The target, a periplasmic heavy metal sensor from unclassified candidate division Zixibacteria (possibly one domain of it): MKPGILLVLLALAASVAAQPPPPLPEEGGPMRKQIREKIQTMKIWRLTEEVGLSPEQSEKFFPIYNRHQKALEELDARRNELVSTLERMSNNAEVSDKEISETTRQLEEIPGKIIEERRKFMKEIGAVLPLRQQAKLMVFEERFRQRLQEFIRDIRRGNPGRRMGE

The starting design, an 87-residue minibinder: SMTREERLAYVYRKMAEIIDRIDELMEDPSSLNDEETQEEIEDLLDKLEAYILYLFEQGDVSPDQAIDFLSYIVDAGRIVEAAREAR

Co-folded model of the target and the binder:
Amino acid sequence: MKPGILLVLLALAASVAAQPPPPLPEEGGPMRKQIREKIQTMKIWRLTEEVGLSPEQSEKFFPIYNRHQKALEELDARRNELVSTLERMSNNAEVSDKEISETTRQLEEIPGKIIEERRKFMKEIGAVLPLRQQAKLMVFEERFRQRLQEFIRDIRRGNPGRRMGE
Amino acid sequence: SMTREERLAYVYRKMAEIIDRIDELMEDPSSLNDEETQEEIEDLLDKLEAYILYLFEQGDVSPDQAIDFLSYIVDAGRIVEAAREAR
């Protein structure tokens, strides 16, 4: 294989036998940004259509939705930090049982904090969306999870996805 | 020249390797507090993004697959960033 032909245009147009697939990463230029923004815009449109959001609802909904997602990710990070702390404490004979117990207590509180965050989200969304739209959002989130799991399974099995419209 | 099927198999194999490595690194919740681990996951996520954007531009994944996978990448990146900031 001759990677010395680093001209991406040649790699994409070339049909010389035994050439490796086109080089992929390292395109952190405007083309990659444009594609990412297009996909993110498509997500907003799909969520808007499936939930049936009006423009006014969208302006209130998306800030709440984004805050909620960030809060859940921060709770995951806190959980991971607490586990790391317990690992370090278990390897340090100078750490008291009281310190370990306090850290264990904080870790055990994380599931309850996640439940409270989800309840807070539903309360905030309830001020914006009627119940039918709230239900459509829950279905959207479940279908997203199911589709992602299926796609990852296809990737791991080497089972390529369908082209658009197949 | 590579057929579409051969190209996709190569890309999927590389993506599978990256996903498996990320899963391995994130399986131990304490690993996210290590700076070198955080950097490795971020590099892996950047490579995954390049692959899904490539597949989308080639028409080799559906719009839904691209949306779902890019969202997964963004969410994983936010978890790593939150872990870095929690310290």

The site was largely helical, with hydrophobic target residues such as Ile39, Phe144, Phe151 and Ile155 set among the basic Arg32, Lys43, Arg46, Arg147 and Arg156. A more acidic stretch carried Glu73 and Glu87. All four binder helices reached the target.

Nothing was measured in an assay: every structure and every effect on binding was computed. Each candidate was made from the best design so far, the incumbent, and compared with it.

## Candidate 1: E49L

In the presence of E49L, predicted binding appeared diminished. Glu49, on binder helix 3, had formed salt bridges with target Arg32 and Arg36, whereas leucine lay against target Ile35. The binder shifted, gaining contacts along helix 4 but losing those from its Asp46 and Leu53 to target Arg32. The new packing probably did not repay the lost charge pairing.

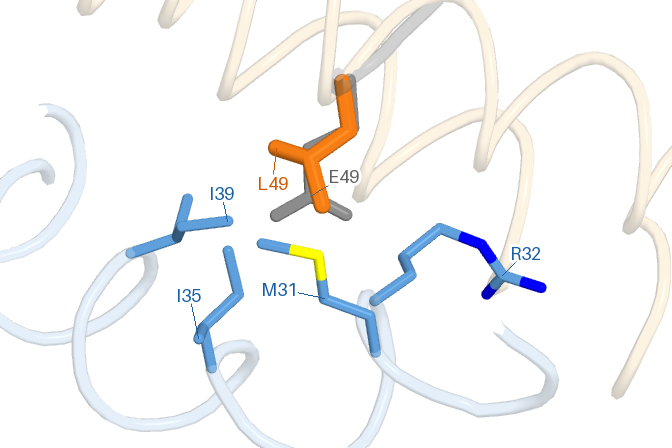
E49L near target Arg32 and Ile35, with the old binder laid onto the new pose, the old side chain gray, the new one orange and target residues blue. Throughout, dashed lines are the polar contacts of just the one model drawn; the text counts only contacts that most of the models share.

## Candidate 2: S30T, D64H

The pair S30T and D64H was a predicted regression from the incumbent. On binder helix 2, Ser30 had hydrogen-bonded to target Glu87, and threonine found no lasting partner. On helix 4, His64 offered target Arg46 a hydrogen bond in place of aspartate's salt bridge. Either loss could have been responsible.

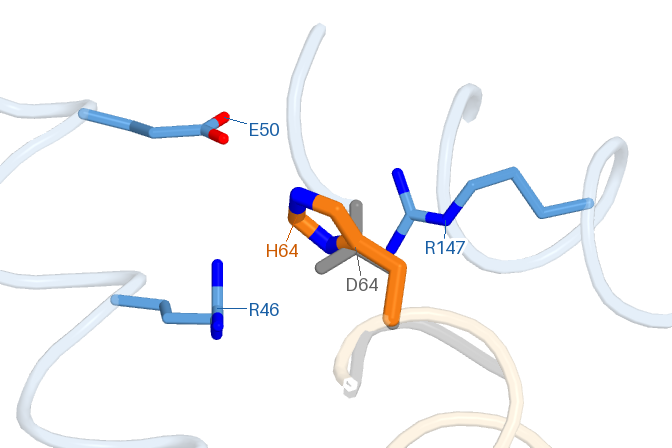
D64H beside target Arg46, Glu50 and Arg147.

## Candidate 3: R4D, Q58W, D64Y, Q65V

For the variant with R4D, Q58W, D64Y and Q65V, computed affinity declined sharply. No reliable pose emerged, leaving only the old contacts as clues. Binder Arg4 and Gln58 had made little or no contact, but Asp64 had paired with target Arg46, and Gln65 had rested on target Phe151. That made the helix 4 replacements the likelier culprits.

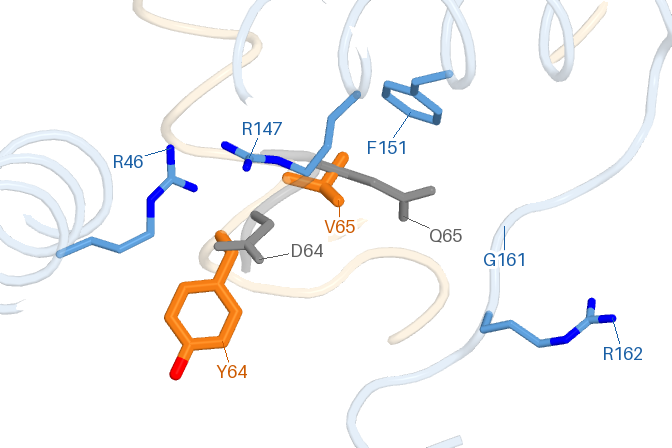
D64Y and Q65V laid onto the earlier design's pose, near target Arg46, Arg147 and Phe151.

## Candidate 4: S30V, S71I

Carrying S30V and S71I, the binder was predicted to bind better than the incumbent. Both serines traded hydrogen bonds for packing: Val30 against target Glu87, and Ile71, on helix 4, against target Lys43 while still touching Phe144. Isoleucine plausibly suited the aromatic ring and the lysine's hydrocarbon stem.

The binder also resettled. Its Val74 reached target Arg36 and Ile39, and its Asp75 formed a salt bridge with target Lys43, while Leu53 and Tyr54 on helix 3 left their old partners. Neither replacement could be credited alone, and both were carried forward.

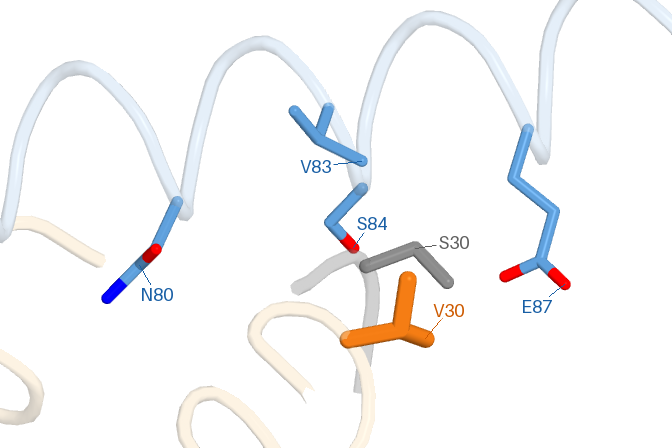
S30V beside target Val83, Ser84 and Glu87.

## Candidate 5: Y10L, V30Y, Y72I, D75Y

Against the target, the variant with Y10L, V30Y, Y72I and D75Y was predicted to perform far worse than the incumbent, and it could not be placed with confidence. Binder Tyr10 had lacked a stable contact, but Val30 and Tyr72 had touched target Glu87 and Leu148, respectively. Tyrosine at 75 also removed the charge that had paired with target Lys43. Altered bulk and lost charge may both have mattered.

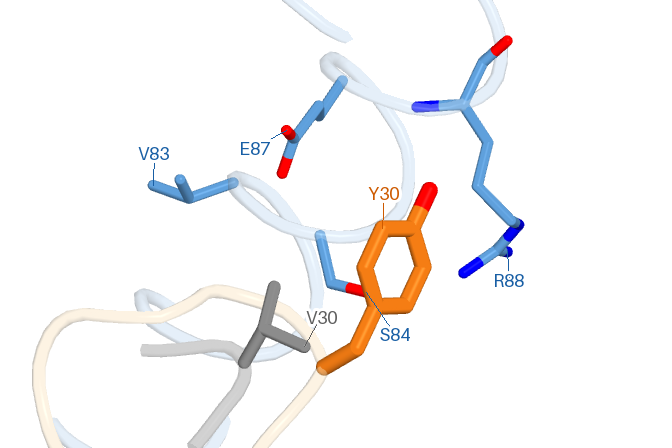
V30Y near target Ser84, Glu87 and Arg88.

## Candidate 6: Y10M, D64Q, D68Q, E85Y

With Y10M, D64Q, D68Q and E85Y present, modelled binding appeared greatly diminished, without a trustworthy pose. Binder Tyr10 and Glu85 had been peripheral. Its Asp64 and Asp68, however, had formed salt bridges with target Arg46, and Asp68 with target Arg147 too. Neutral glutamines probably left those arginines poorly compensated.

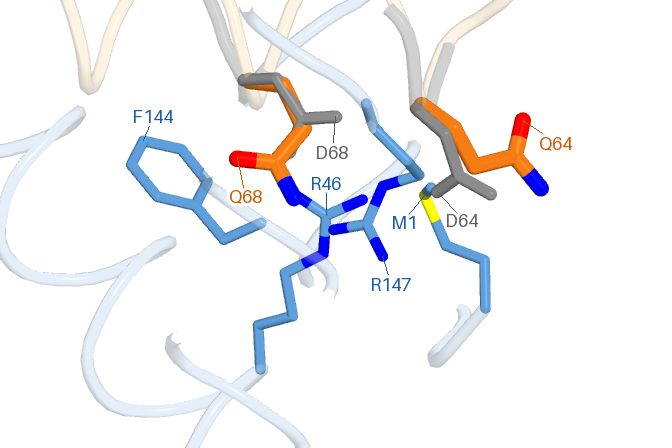
D68Q and D64Q laid onto the earlier design's pose, near target Arg46, Phe144 and Arg147.

## Candidate 7: L70I

L70I alone was a computed step back from the incumbent. Either side chain at this helix 4 position touched target Ile39, but the pose moved. Despite new packing elsewhere, binder Val74 left target Ile39, and binder Asp75 lost its salt bridge to target Lys43. Isoleucine branches closer to the backbone, which may have changed how the helix sat.

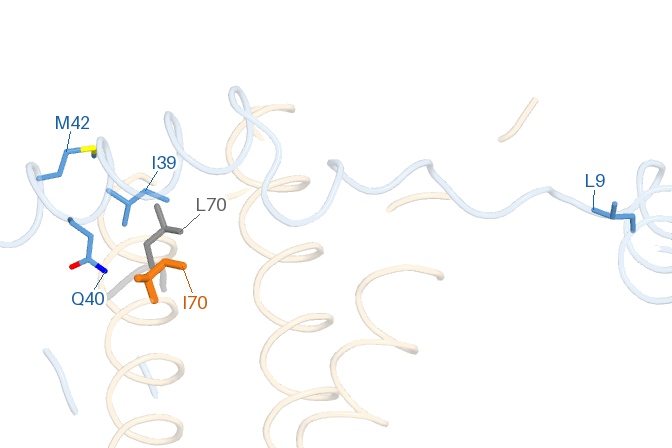
L70I among target Leu9, Ile39 and Met42.

## Candidate 8: V30E, D64E

For the V30E and D64E variant, predicted affinity declined. Binder Glu64 kept the salt bridge to target Arg46 and added another to Arg147, which looked favorable. Binder Glu30, though, put a negative charge beside target Glu87, where valine had simply packed. Repulsion there was the more plausible cause.

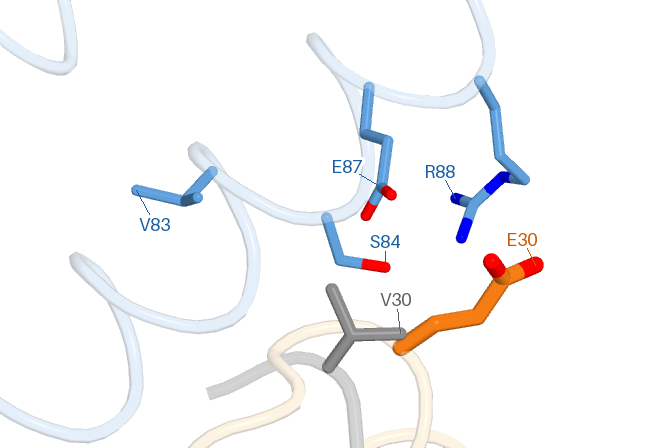
V30E beside target Glu87 and Arg88.

## Candidate 9: A16M, L70E, D75W, R78Y

Carrying A16M, L70E, D75W and R78Y, the binder was expected to bind far worse than the incumbent, and its placement was uncertain. Methionine added bulk on helix 1 where Ala16 had met target Ile155 and Arg156, and Glu70 introduced charge where leucine had covered target Ile39. The other replacements removed salt bridges from binder Asp75 to target Lys43 and from binder Arg78 to target Glu73. Any of these could have hurt.

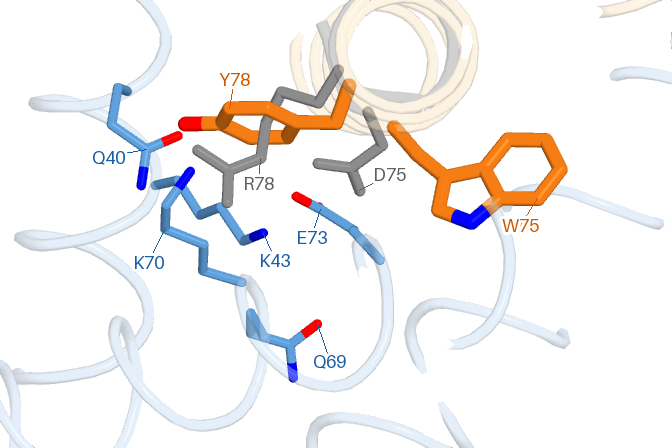
R78Y and D75W laid onto the earlier design's pose, near target Lys43, Lys70 and Glu73.

## Candidate 10: L45M

Against the target, the L45M variant performed far worse than the incumbent in the prediction. Leu45, on binder helix 3, had made no persistent target contact. Methionine reached target Arg32, and further contacts appeared elsewhere, so the contacts did not explain the drop.

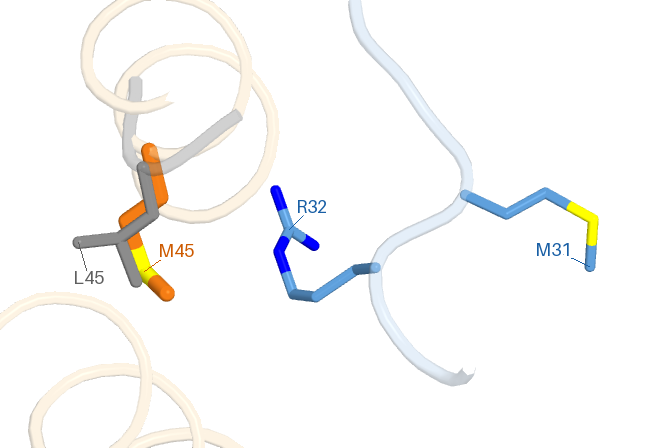
L45M beside target Met31 and Arg32.

## Candidate 11: F56L, I71T

In the presence of F56L and I71T, predicted binding appeared essentially unaffected. On binder helix 3, Leu56 gave up phenylalanine's contacts with target Leu9, Leu10 and Ala13. Binder Thr71 still lay against target Lys43 and Phe144 in a shifted pose. The ring at 56 seemed dispensable, unless the replacements offset each other. The incumbent stayed.

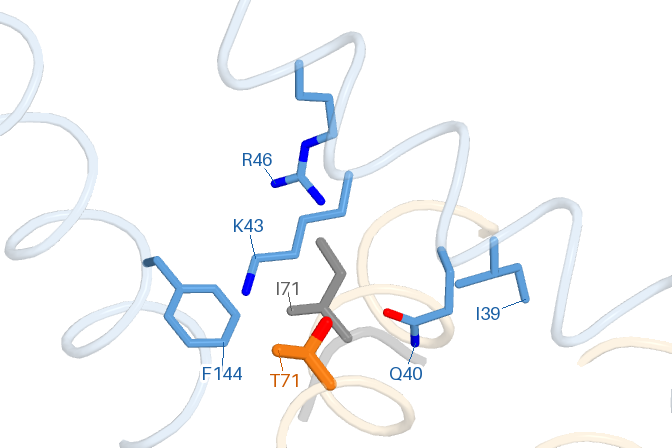
I71T near target Ile39, Lys43 and Phe144.

## Candidate 12: R78N

R78N was a predicted improvement on the incumbent and was carried forward. Arg78, on binder helix 4, had formed a salt bridge with target Glu73, which the shorter asparagine only grazed. Binder Tyr12 also lost contact with target Ile155. These losses did not account for the gain, though they suggested that this salt bridge was expendable.

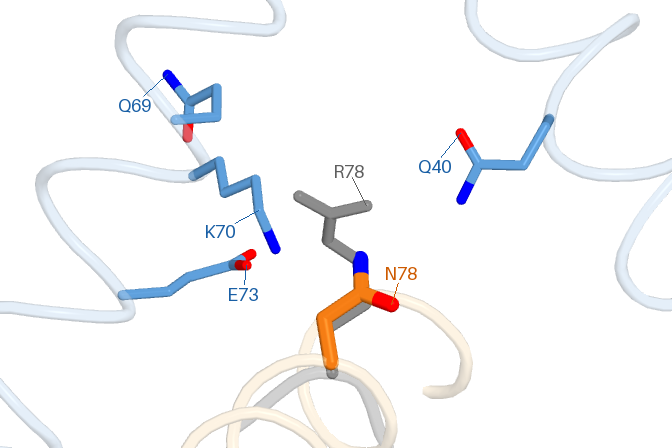
R78N near target Gln69, Lys70 and Glu73.

## Candidate 13: R7S, L53R, I67V, I71L

For the variant with R7S, L53R, I67V and I71L, computed affinity held about steady. Binder Ser7 lost arginine's contact with target Pro22, while Arg53 lay along target Leu12 and Val16 as leucine had. The smaller Val67 kept target Leu9 and Arg46 but released Met1 and Ile5, and binder Leu71 added target Ile39 to its partners. Gains and losses may have balanced, and none of the replacements was kept.

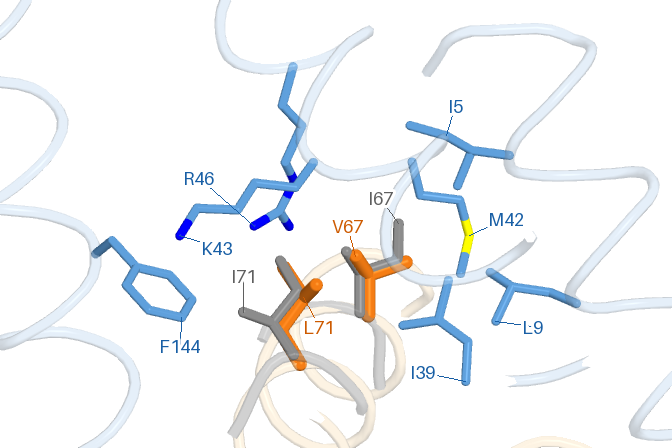
I67V and I71L among target Leu9, Ile39, Lys43, Arg46 and Phe144.

## Candidate 14: I19L, Y54F, D64E, Q65R

Carrying I19L, Y54F, D64E and Q65R, the binder was modelled as binding better than the incumbent. Its Asp64 had by now only brushed target Met1 and Arg46, whereas the longer Glu64 made a salt bridge with target Arg147 and a backbone hydrogen bond with Arg46. Binder Arg65 stayed on target Phe151 and gained a salt bridge to Asp154.

On helix 1, Leu19 preserved the packing against target Ile152 and Ile155, while binder Phe54 largely withdrew from target Pro21 and Pro22. Binder Leu8 and Tyr12 gained contacts too. Better charge pairing was a plausible explanation, though no replacement was isolated. All four were carried forward.

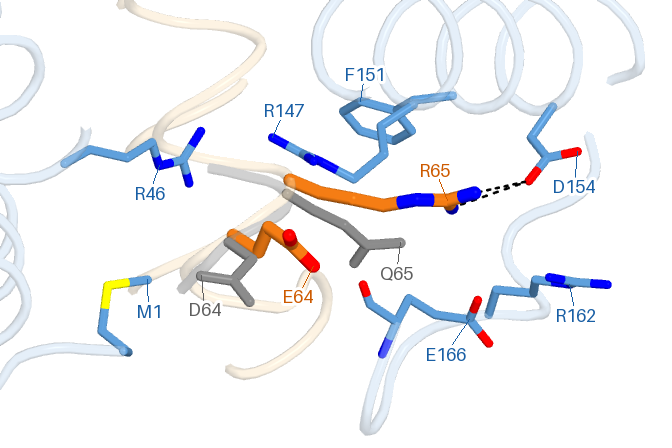
Q65R and D64E near target Arg46, Arg147, Phe151 and Asp154.

## Candidate 15: L19S, K47H

Against the target, the L19S and K47H variant was predicted to perform worse than the incumbent. His47, on binder helix 3, hydrogen-bonded to the backbone of target Glu26 and Glu27, where lysine had scarcely reached the loop. But the small, polar Ser19 lost the packing on target Ile152 and Ile155, and binder Leu8 and Tyr12 shed contacts. The losses along helix 1 probably outweighed the gains.

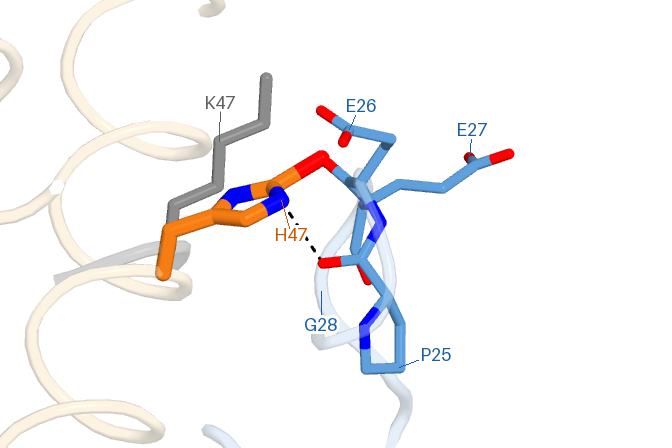
K47H beside target Pro25, Glu26, Glu27 and Gly28.

## The resulting design

The best design was candidate 14: SMTREERLAYVYRKMAEILDRIDELMEDPVSLNDEETQEEIEDLLDKLEAYILFLFEQGDVSPERAIDFLIYIVDAGNIVEAAREAR

It carried I19L, S30V, Y54F, D64E, Q65R, S71I and R78N. It was predicted to bind far better than the starting design, with a confidently modelled interface.

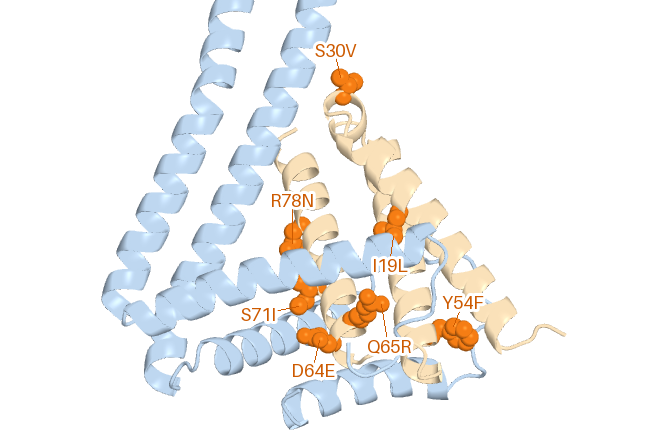
The final complex, with the target pale blue, the binder pale orange and side chains that differ from the start as orange spheres.

## What the target wanted

The predictions favored hydrophobic packing from binder helices 1 and 4. Binder Met15, Ala16, Leu19 and Phe69 covered target Ile155, binder Leu70 and Val74 met target Ile39, and binder Ile71 lay on target Lys43 and Phe144. Position 19 accepted leucine or isoleucine, and 71 tolerated threonine or leucine alongside other replacements, but 70 preferred leucine even to its isomer.

Around that packing, they favored complementary charges: binder acids at 64 and 68 for target Arg46 and Arg147, at 75 for target Lys43, and at the unvaried 20 and 23 for target Arg156, with arginine at 65 for target Asp154. Valine at binder position 30 belonged to the best combination, and at 78 asparagine was preferred to arginine despite the lost salt bridge.

They disfavored designs with an acid facing target Glu87, neutral residues at binder positions 64, 68 or 75, or polar ones at 19 or 70, although all of that evidence came from combined replacements. E49L, L70I and especially L45M were each predicted to weaken binding on their own.